# Fitting a minibinder to the CRAL-TRIO domain of MOSPD2

A tryptophan, with its broad double ring, marked one end of a helical stretch in the target, the CRAL-TRIO domain of human motile sperm domain-containing protein 2 (MOSPD2). A script made mutations in a 65-residue minibinder, and each mutant was compared with the baseline, the best design up to that point. Every structure and binding outcome here came from computation, and none was measured in an experiment.

Target sequence: ESSIPRWLLEIGVIYLHGYDKEGNKLFWIRVKYHVKDQKTILDKKKLIAFWLERYAKRENGKPVTVMFDLSETGINSIDMDFVRFIINCFKVYYPKYLSKIVIFDMPWLMNAAFKIVKTWLGPEAVSLLKFTSKNEVQDYVSVEYLPPHMGGTDPFKY

Starting binder: MSRRRFIRMSRFFRRLLRRGQVTRRSFRRLFDYPVDGNWGDDEAEELADIFQDFVDQYFEARRRQ

Co-folded model of the target and the binder:
């Protein structure tokens, strides 16, 4: 029931745009815009619930593909509480809505994060993790829905 | 990995953090431990806290350069 600050909606750290090659909506998480800040963590949790609730109502339960864009500011923007919340949202509140998790441009430190994330996901969901470079992300998402830094041609700006 | 070995590993890593001595090599050594995939939520949370503290400390130092 609490409102989401307008600036948080406008910054575009989390939004829905485009579709993967299987027709599932892309749920974008752009890590370079995430600022780890205890004062705003609740607002970001509400933002995730906001987008998922709107999508669930409009798409009648069709799943999403989560796009983690770690480019540019990747590891130093990691917030493990936030990552856990995203995982719990899909596991507890939207268990049938997760198609894939595509992780773009993983830094060398993410092997540790990966072990932790695998524990939170559980064995059934671990197979949904796809780690991609610029050359590999096109296996899951057509270039017209990828931004230029991922090797795509999508002119979209949130 | 036994629970006792996990506790010893996490104490070692926290000691390195307090002393500012965490490196890529020491961090990699933490992840060479064989974890047979049956960590409980408590172990995962402990490692998440250690990981977050390392990331914050490591990249804070680099930001000052």
């Amino acid at each position: 029931e609490s409102s989401i600050p307008r600036w948080l909606l406008e910054i575009g750290v989390i939004y829905l745009h485009g579709y993967d090659k299987e027709g599932n909506k892309l749920f974008w998480i752009r890590v370079k815009y995430h600022v780890k800040d205890q004062k705003t963590i609740l607002d970001k949790k509400k933002l995730i619930a906001f987008w998922l609730e709107r999508y669930a109502k409009r798409e009648n339960g069709k799943p999403v593909t989560v796009m983690f864009d770690l480019s540019e500011t990747g590891i130093n923007s990691i917030d493990m509480d936030f990552v856990r919340f995203i995982i719990n949202c899909f596991k507890v509140y939207y268990p049938k809505y997760l198609s894939k998790i595509v992780i773009f441009d993983m830094p060398w430190l993410m092997n540790a994060a990966f072990k932790i994330v695998k524990t939170w996901l559980g064995p059934e969901a671990v197979s949904l993790l796809k780690f991609t470079s610029k050359n590999e992300v096109q296996d899951y998402v057509s270039v017209e829905y990828l931004p230029p830094h991922m090797g795509g041609t999508d002119p979209f700006k949130y | 990995m036994s629970r006792r070995r996990f506790i010893r590993m996490s104490r070692f890593f926290r000691r390195l953090l307090r002393r500012g001595q965490v490196t890529r090599r020491s961090f990699r050594r933490l992840f060479d431990y064989p974890v047979d995939g049956n960590w409980g939520d408590d172990e995962a949370e402990e490692l998440a806290d250690i990981f977050q503290d390392f990331v914050d400390q490591y990249f804070e130092a680099r930001r000052r350069q």

## The binder's loop and its flanking helices

The first mutant had glutamate in place of Asn38, in the loop between the binder's second and third helices. The starting design could not be placed reliably on the target, so the asparagine had no assignable partners. Predicted binding stayed just as poor, and the mutation was dropped.

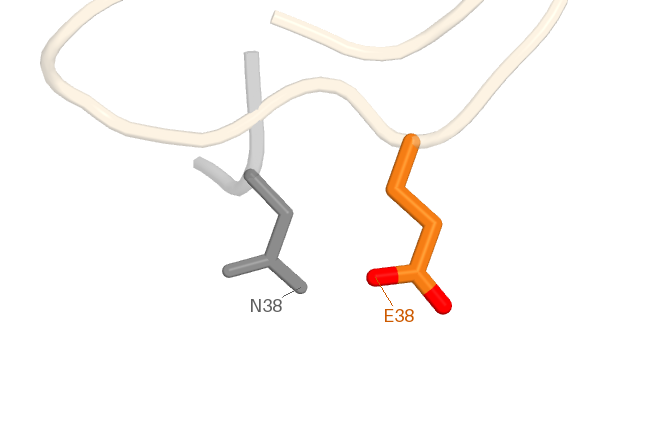
Glutamate (orange) in place of binder Asn38 (gray), with the old binder overlaid on the new pose and no target residue (blue in other close-ups) near enough to draw. Throughout, dashed lines are the polar contacts of just the one model drawn; the description keeps to bonds found in a majority of the models.

Histidine in place of Phe31 put a more polar ring on the binder's second helix, again with no contacts to go by. Predicted affinity remained equally low. The binder still lacked a dependable position, and the starting design stayed the baseline.

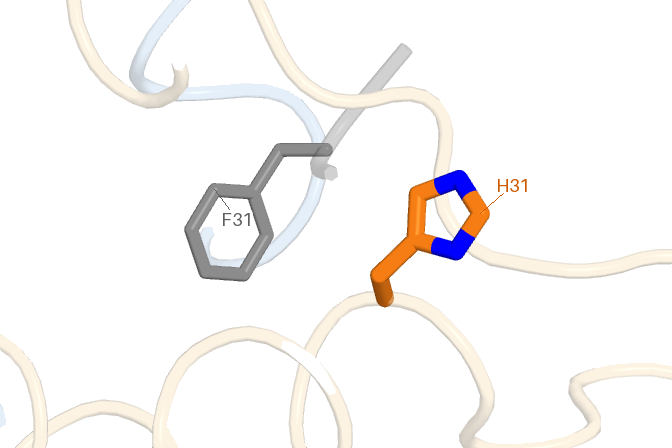
Histidine in place of binder Phe31, with the old binder overlaid on the new pose and no target residue in range.

Leucine in place of Asp41 removed a charge, also without known partners, from the start of the binder's third helix. Predicted binding was stronger, and this mutant became the baseline. The binder now had a definite pose, with Leu41 grazing the target's Thr119 and Trp120. A nonpolar side chain probably suited that spot better than a carboxylate, which is costly to pull out of water, though such light contact may not explain the whole gain.

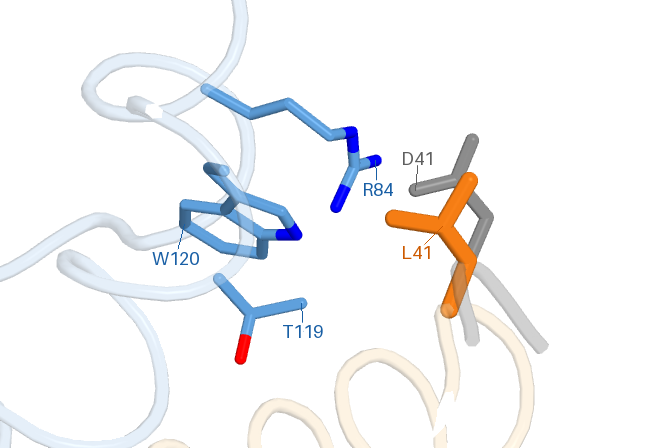
Leucine in place of binder Asp41, with target Arg84, Thr119 and Trp120.

On this baseline, histidine in place of Phe31 was combined with glutamate in place of Asn38. The phenylalanine had rested against the target's Ala112 and Ile116 and made a backbone hydrogen bond to Lys115, while the asparagine had no consistent partner. The pair was predicted to be harmful and was discarded. No trustworthy pose remained to show why.

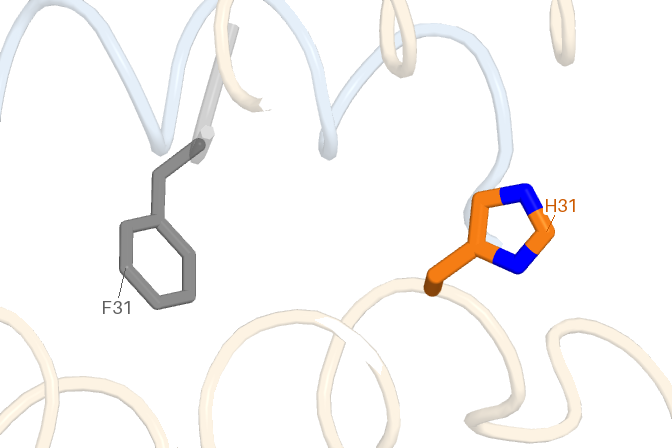
Histidine in place of binder Phe31 in the double mutant, with the old binder overlaid on the new pose and no target residue nearby.

Histidine in place of Phe31 was then tried alone, replacing the same ring beside target Ala112 and Ile116. It was predicted to be harmless, but was not kept. His31 touched and hydrogen-bonded to target Asn111 and retained the backbone bond to Lys115, while binder Phe27 traded target Trp108 and Leu109 for Ile75. Gains and losses seemed to cancel, suggesting that the previous setback came from Glu38 or from the combination.

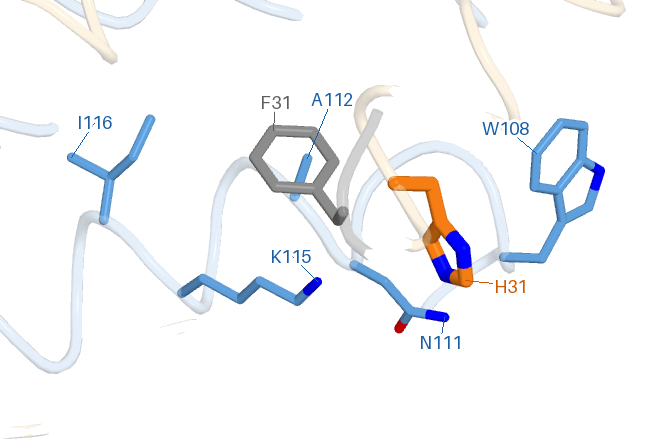
Histidine in place of binder Phe31, with target Trp108, Asn111, Ala112, Lys115 and Ile116.

## Between the target's Trp108 and Trp120

Methionine in place of Leu41 came with valine in place of Tyr58, at opposite ends of the binder's third helix. The leucine had brushed target Thr119 and Trp120, and the tyrosine had leaned on Trp108. Predicted affinity hardly moved, so the baseline stood. Met41 lay against Trp120, Val58 met target Ile75, and several other contacts were exchanged. Position 41 appeared to accept either nonpolar side chain.

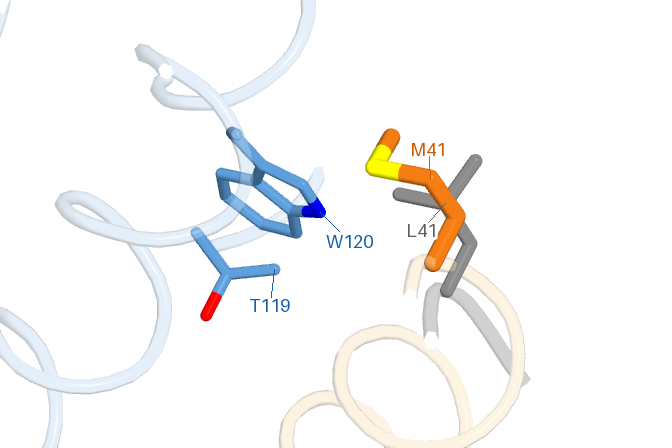
Methionine in place of binder Leu41, with target Thr119 and Trp120.

Glutamine in place of Val35 lengthened a binder side chain that had only skimmed target Lys115. Predicted binding was about the same, and valine stayed. The glutamine reached target Lys115, Lys118 and Thr119, but probably too faintly to matter.

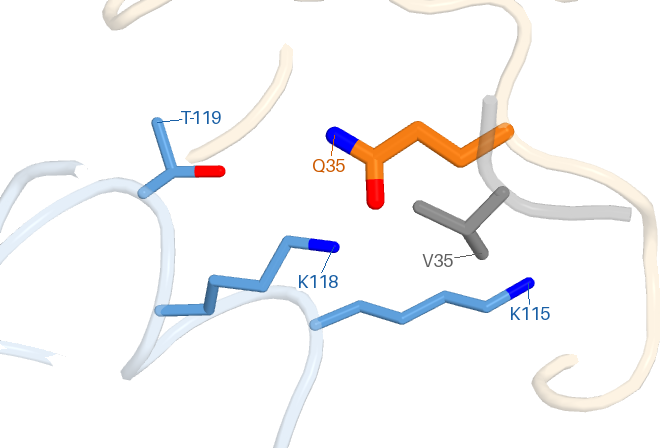
Glutamine in place of binder Val35, with target Lys115, Lys118 and Thr119.

## The third helix and the loop leading into it

Another mutant carried tyrosine in place of Phe51 and leucine in place of Val55. The phenylalanine had nestled among the target's Met80, Leu109, Ala112, Ala113 and Ile116, and the valine had touched Ile78. Predicted affinity was slightly lower, and neither mutation was retained. The pose became uncertain. A hydroxyl in a greasy pocket or extra bulk beside it could have been responsible, but the two were not separated.

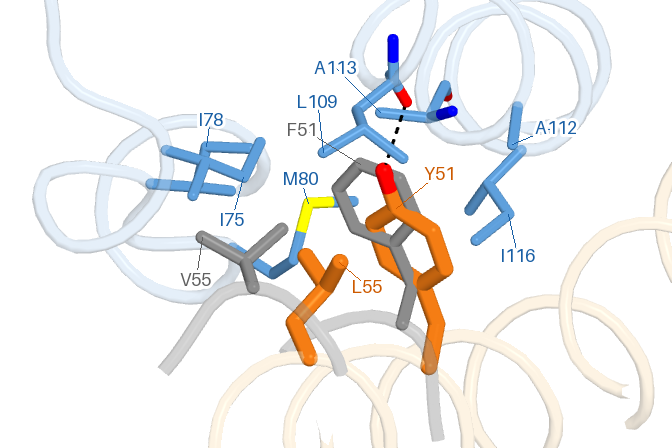
Tyrosine in place of binder Phe51 and leucine in place of Val55, with target Ile75, Ile78, Met80, Leu109, Ala112, Ala113 and Ile116.

Glutamate in place of Trp39 was paired with tyrosine in place of Phe59. The binder's tryptophan had lain against target Lys115, and its phenylalanine against Thr73, Gly74, Ile75 and Met106. Predicted binding was far weaker, leaving the baseline unchanged. The mutant had no reliable placement. Losing an aromatic face along the lysine may have hurt, as may adding a polar group at position 59.

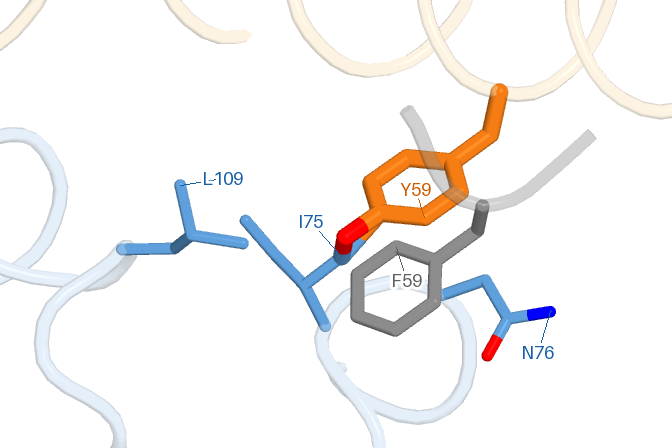
Tyrosine in place of binder Phe59, with the old binder overlaid on the new pose, near target Ile75, Asn76 and Leu109.

Histidine in place of Phe31 returned alongside serine in place of Gln52. Phe31 had covered target Ala112 and Ile116, while the glutamine had touched target Lys36 and hydrogen-bonded to the backbone of Ile78 and Met80. This pair was predicted to be very harmful and was set aside. No dependable pose emerged. Since His31 alone had been tolerated, suspicion fell on the serine, which was probably too short to reach those backbone groups.

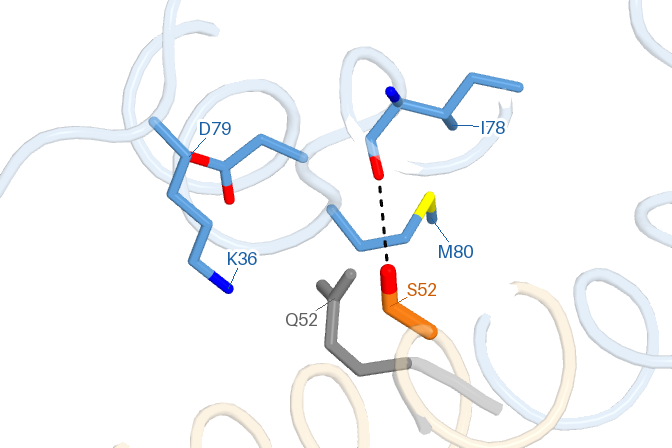
Serine in place of binder Gln52, with target Lys36, Ile78, Asp79 and Met80.

Asparagine in place of Gly40 added a side chain where the binder's loop had just grazed target Thr119. Predicted affinity was lower, so glycine remained. The pose was no longer clear, and that slight contact did not explain the loss. Perhaps the turn needed backbone angles that glycine adopts most easily.

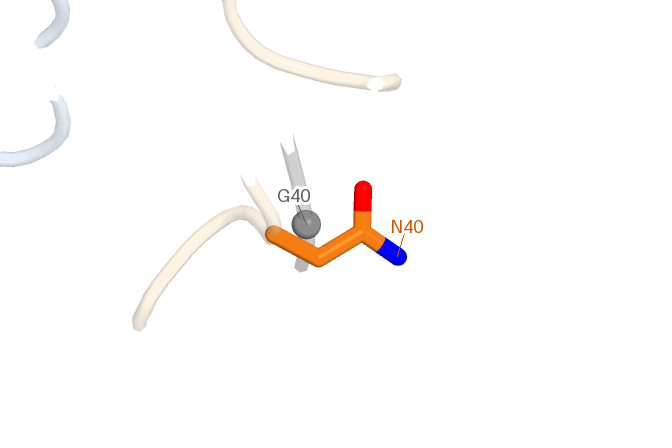
Asparagine in place of binder Gly40, with no target residue close enough to show.

## The second helix and the edges of the site

Histidine in place of Phe31 was next joined by isoleucine in place of Pro34. The phenylalanine had sat on target Ala112 and Ile116, whereas the proline, also in the binder's second helix, had made no lasting contact. Predicted binding was far stronger, and both mutations entered the baseline.

The binder shifted, and Ile34 settled against target Ala112, Lys115 and Ile116. His31 now contacted Trp108, Leu109 and Ala112 and hydrogen-bonded to the backbone of Trp108. Because histidine alone had changed little, isoleucine likely made the difference, adding nonpolar surface and the backbone NH that proline cannot offer a helix. Whether it needed His31 was not tested.

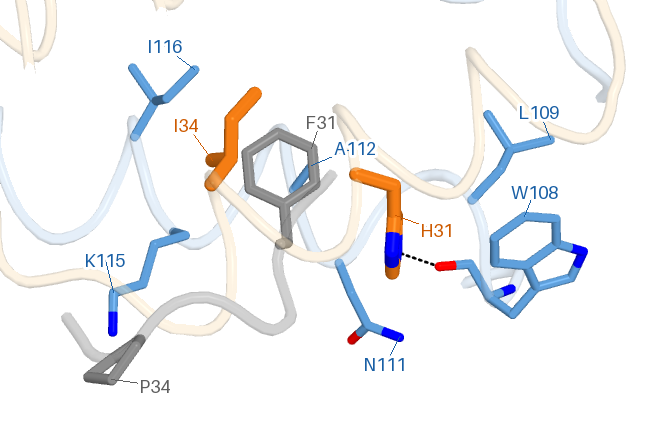
Histidine in place of binder Phe31 and isoleucine in place of Pro34, with target Trp108, Leu109, Asn111, Ala112, Lys115 and Ile116.

A triple mutant had leucine in place of Phe27, glutamate in place of Asn38 and arginine in place of Phe59. In the shifted pose, the old residues had respectively touched target Ile75, brushed Lys115 and rested on Asn76. Predicted affinity was slightly higher, and all three were carried forward. Leu27 met target Leu109, Glu38 formed a salt bridge with Lys115, and Arg59 stayed on Asn76. The shift may have given Glu38 a charge pairing unavailable in earlier mutants, but no single mutation could be credited.

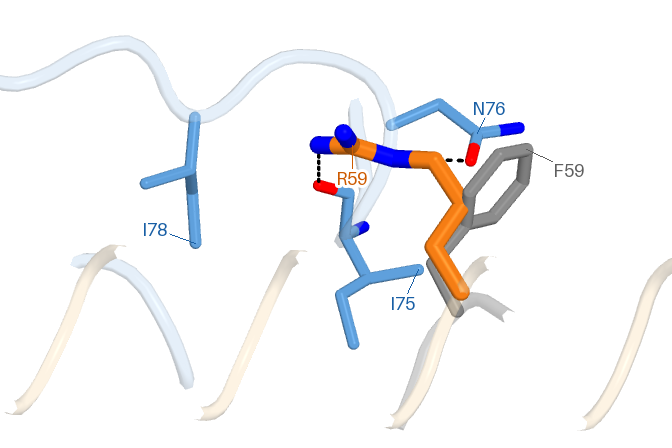
Arginine in place of binder Phe59, with target Ile75, Asn76 and Ile78.

Histidine in place of Arg59 changed the binder residue lying on target Asn76 again. Predicted binding was essentially unchanged, and arginine was retained. His59 touched both Ile75 and Asn76, while binder Gln52 lost its contact with target Lys36. In this pose, position 59 seemed tolerant of quite different side chains.

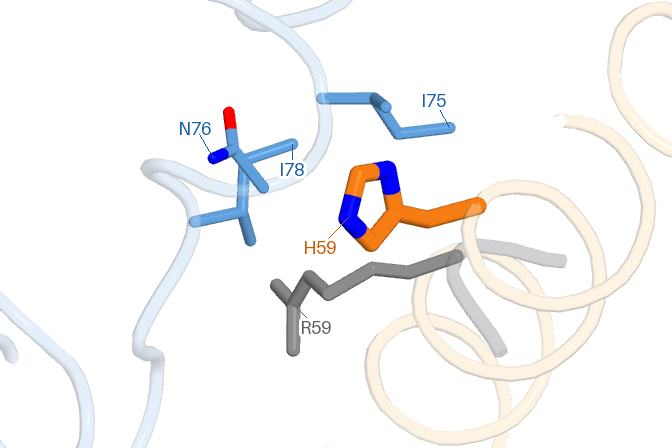
Histidine in place of binder Arg59, with target Ile75, Asn76 and Ile78.

## The whole interface

The best design overall differed from the start by Leu27, His31, Ile34, Glu38, Leu41 and Arg59. Its predicted binding was far stronger, and its interface was modelled with confidence.

Final binder: MSRRRFIRMSRFFRRLLRRGQVTRRSLRRLHDYIVDGEWGLDEAEELADIFQDFVDQYREARRRQ

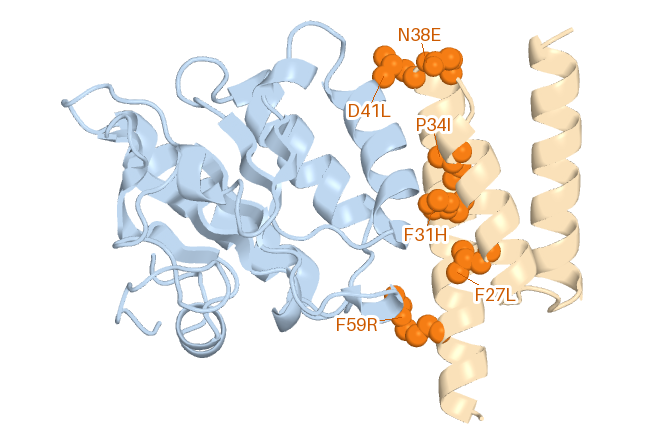
The final complex, with the target pale blue, the binder pale orange and the side chains that differ from the start as orange spheres.

The predictions favored a binder that covered the target's nonpolar surface with two helices. On one, Ile34 supplied a branched hydrophobic side chain for target Ala112 and Ile116, with His31 beside Trp108. On the other, Phe51 set a nonpolar ring among target Ile78, Met80, Leu109, Ala112 and Ala113, while position 41 suited leucine, or apparently methionine, near Trp120.

Polar contacts framed that core. Binder Gln52 had the length to reach the backbone of target Ile78 and Met80, and the binder's acidic Glu38, Glu45 and Asp56 paired with target Lys115, Arg84 and Lys36, though the value of each bridge was not isolated.

The predictions argued against aspartate at binder position 41, proline at 34 and asparagine at 40. Less directly, through paired mutations, they favored leaving Gln52 and Trp39 intact and, more mildly, avoiding extra polarity or bulk at positions 51 and 55.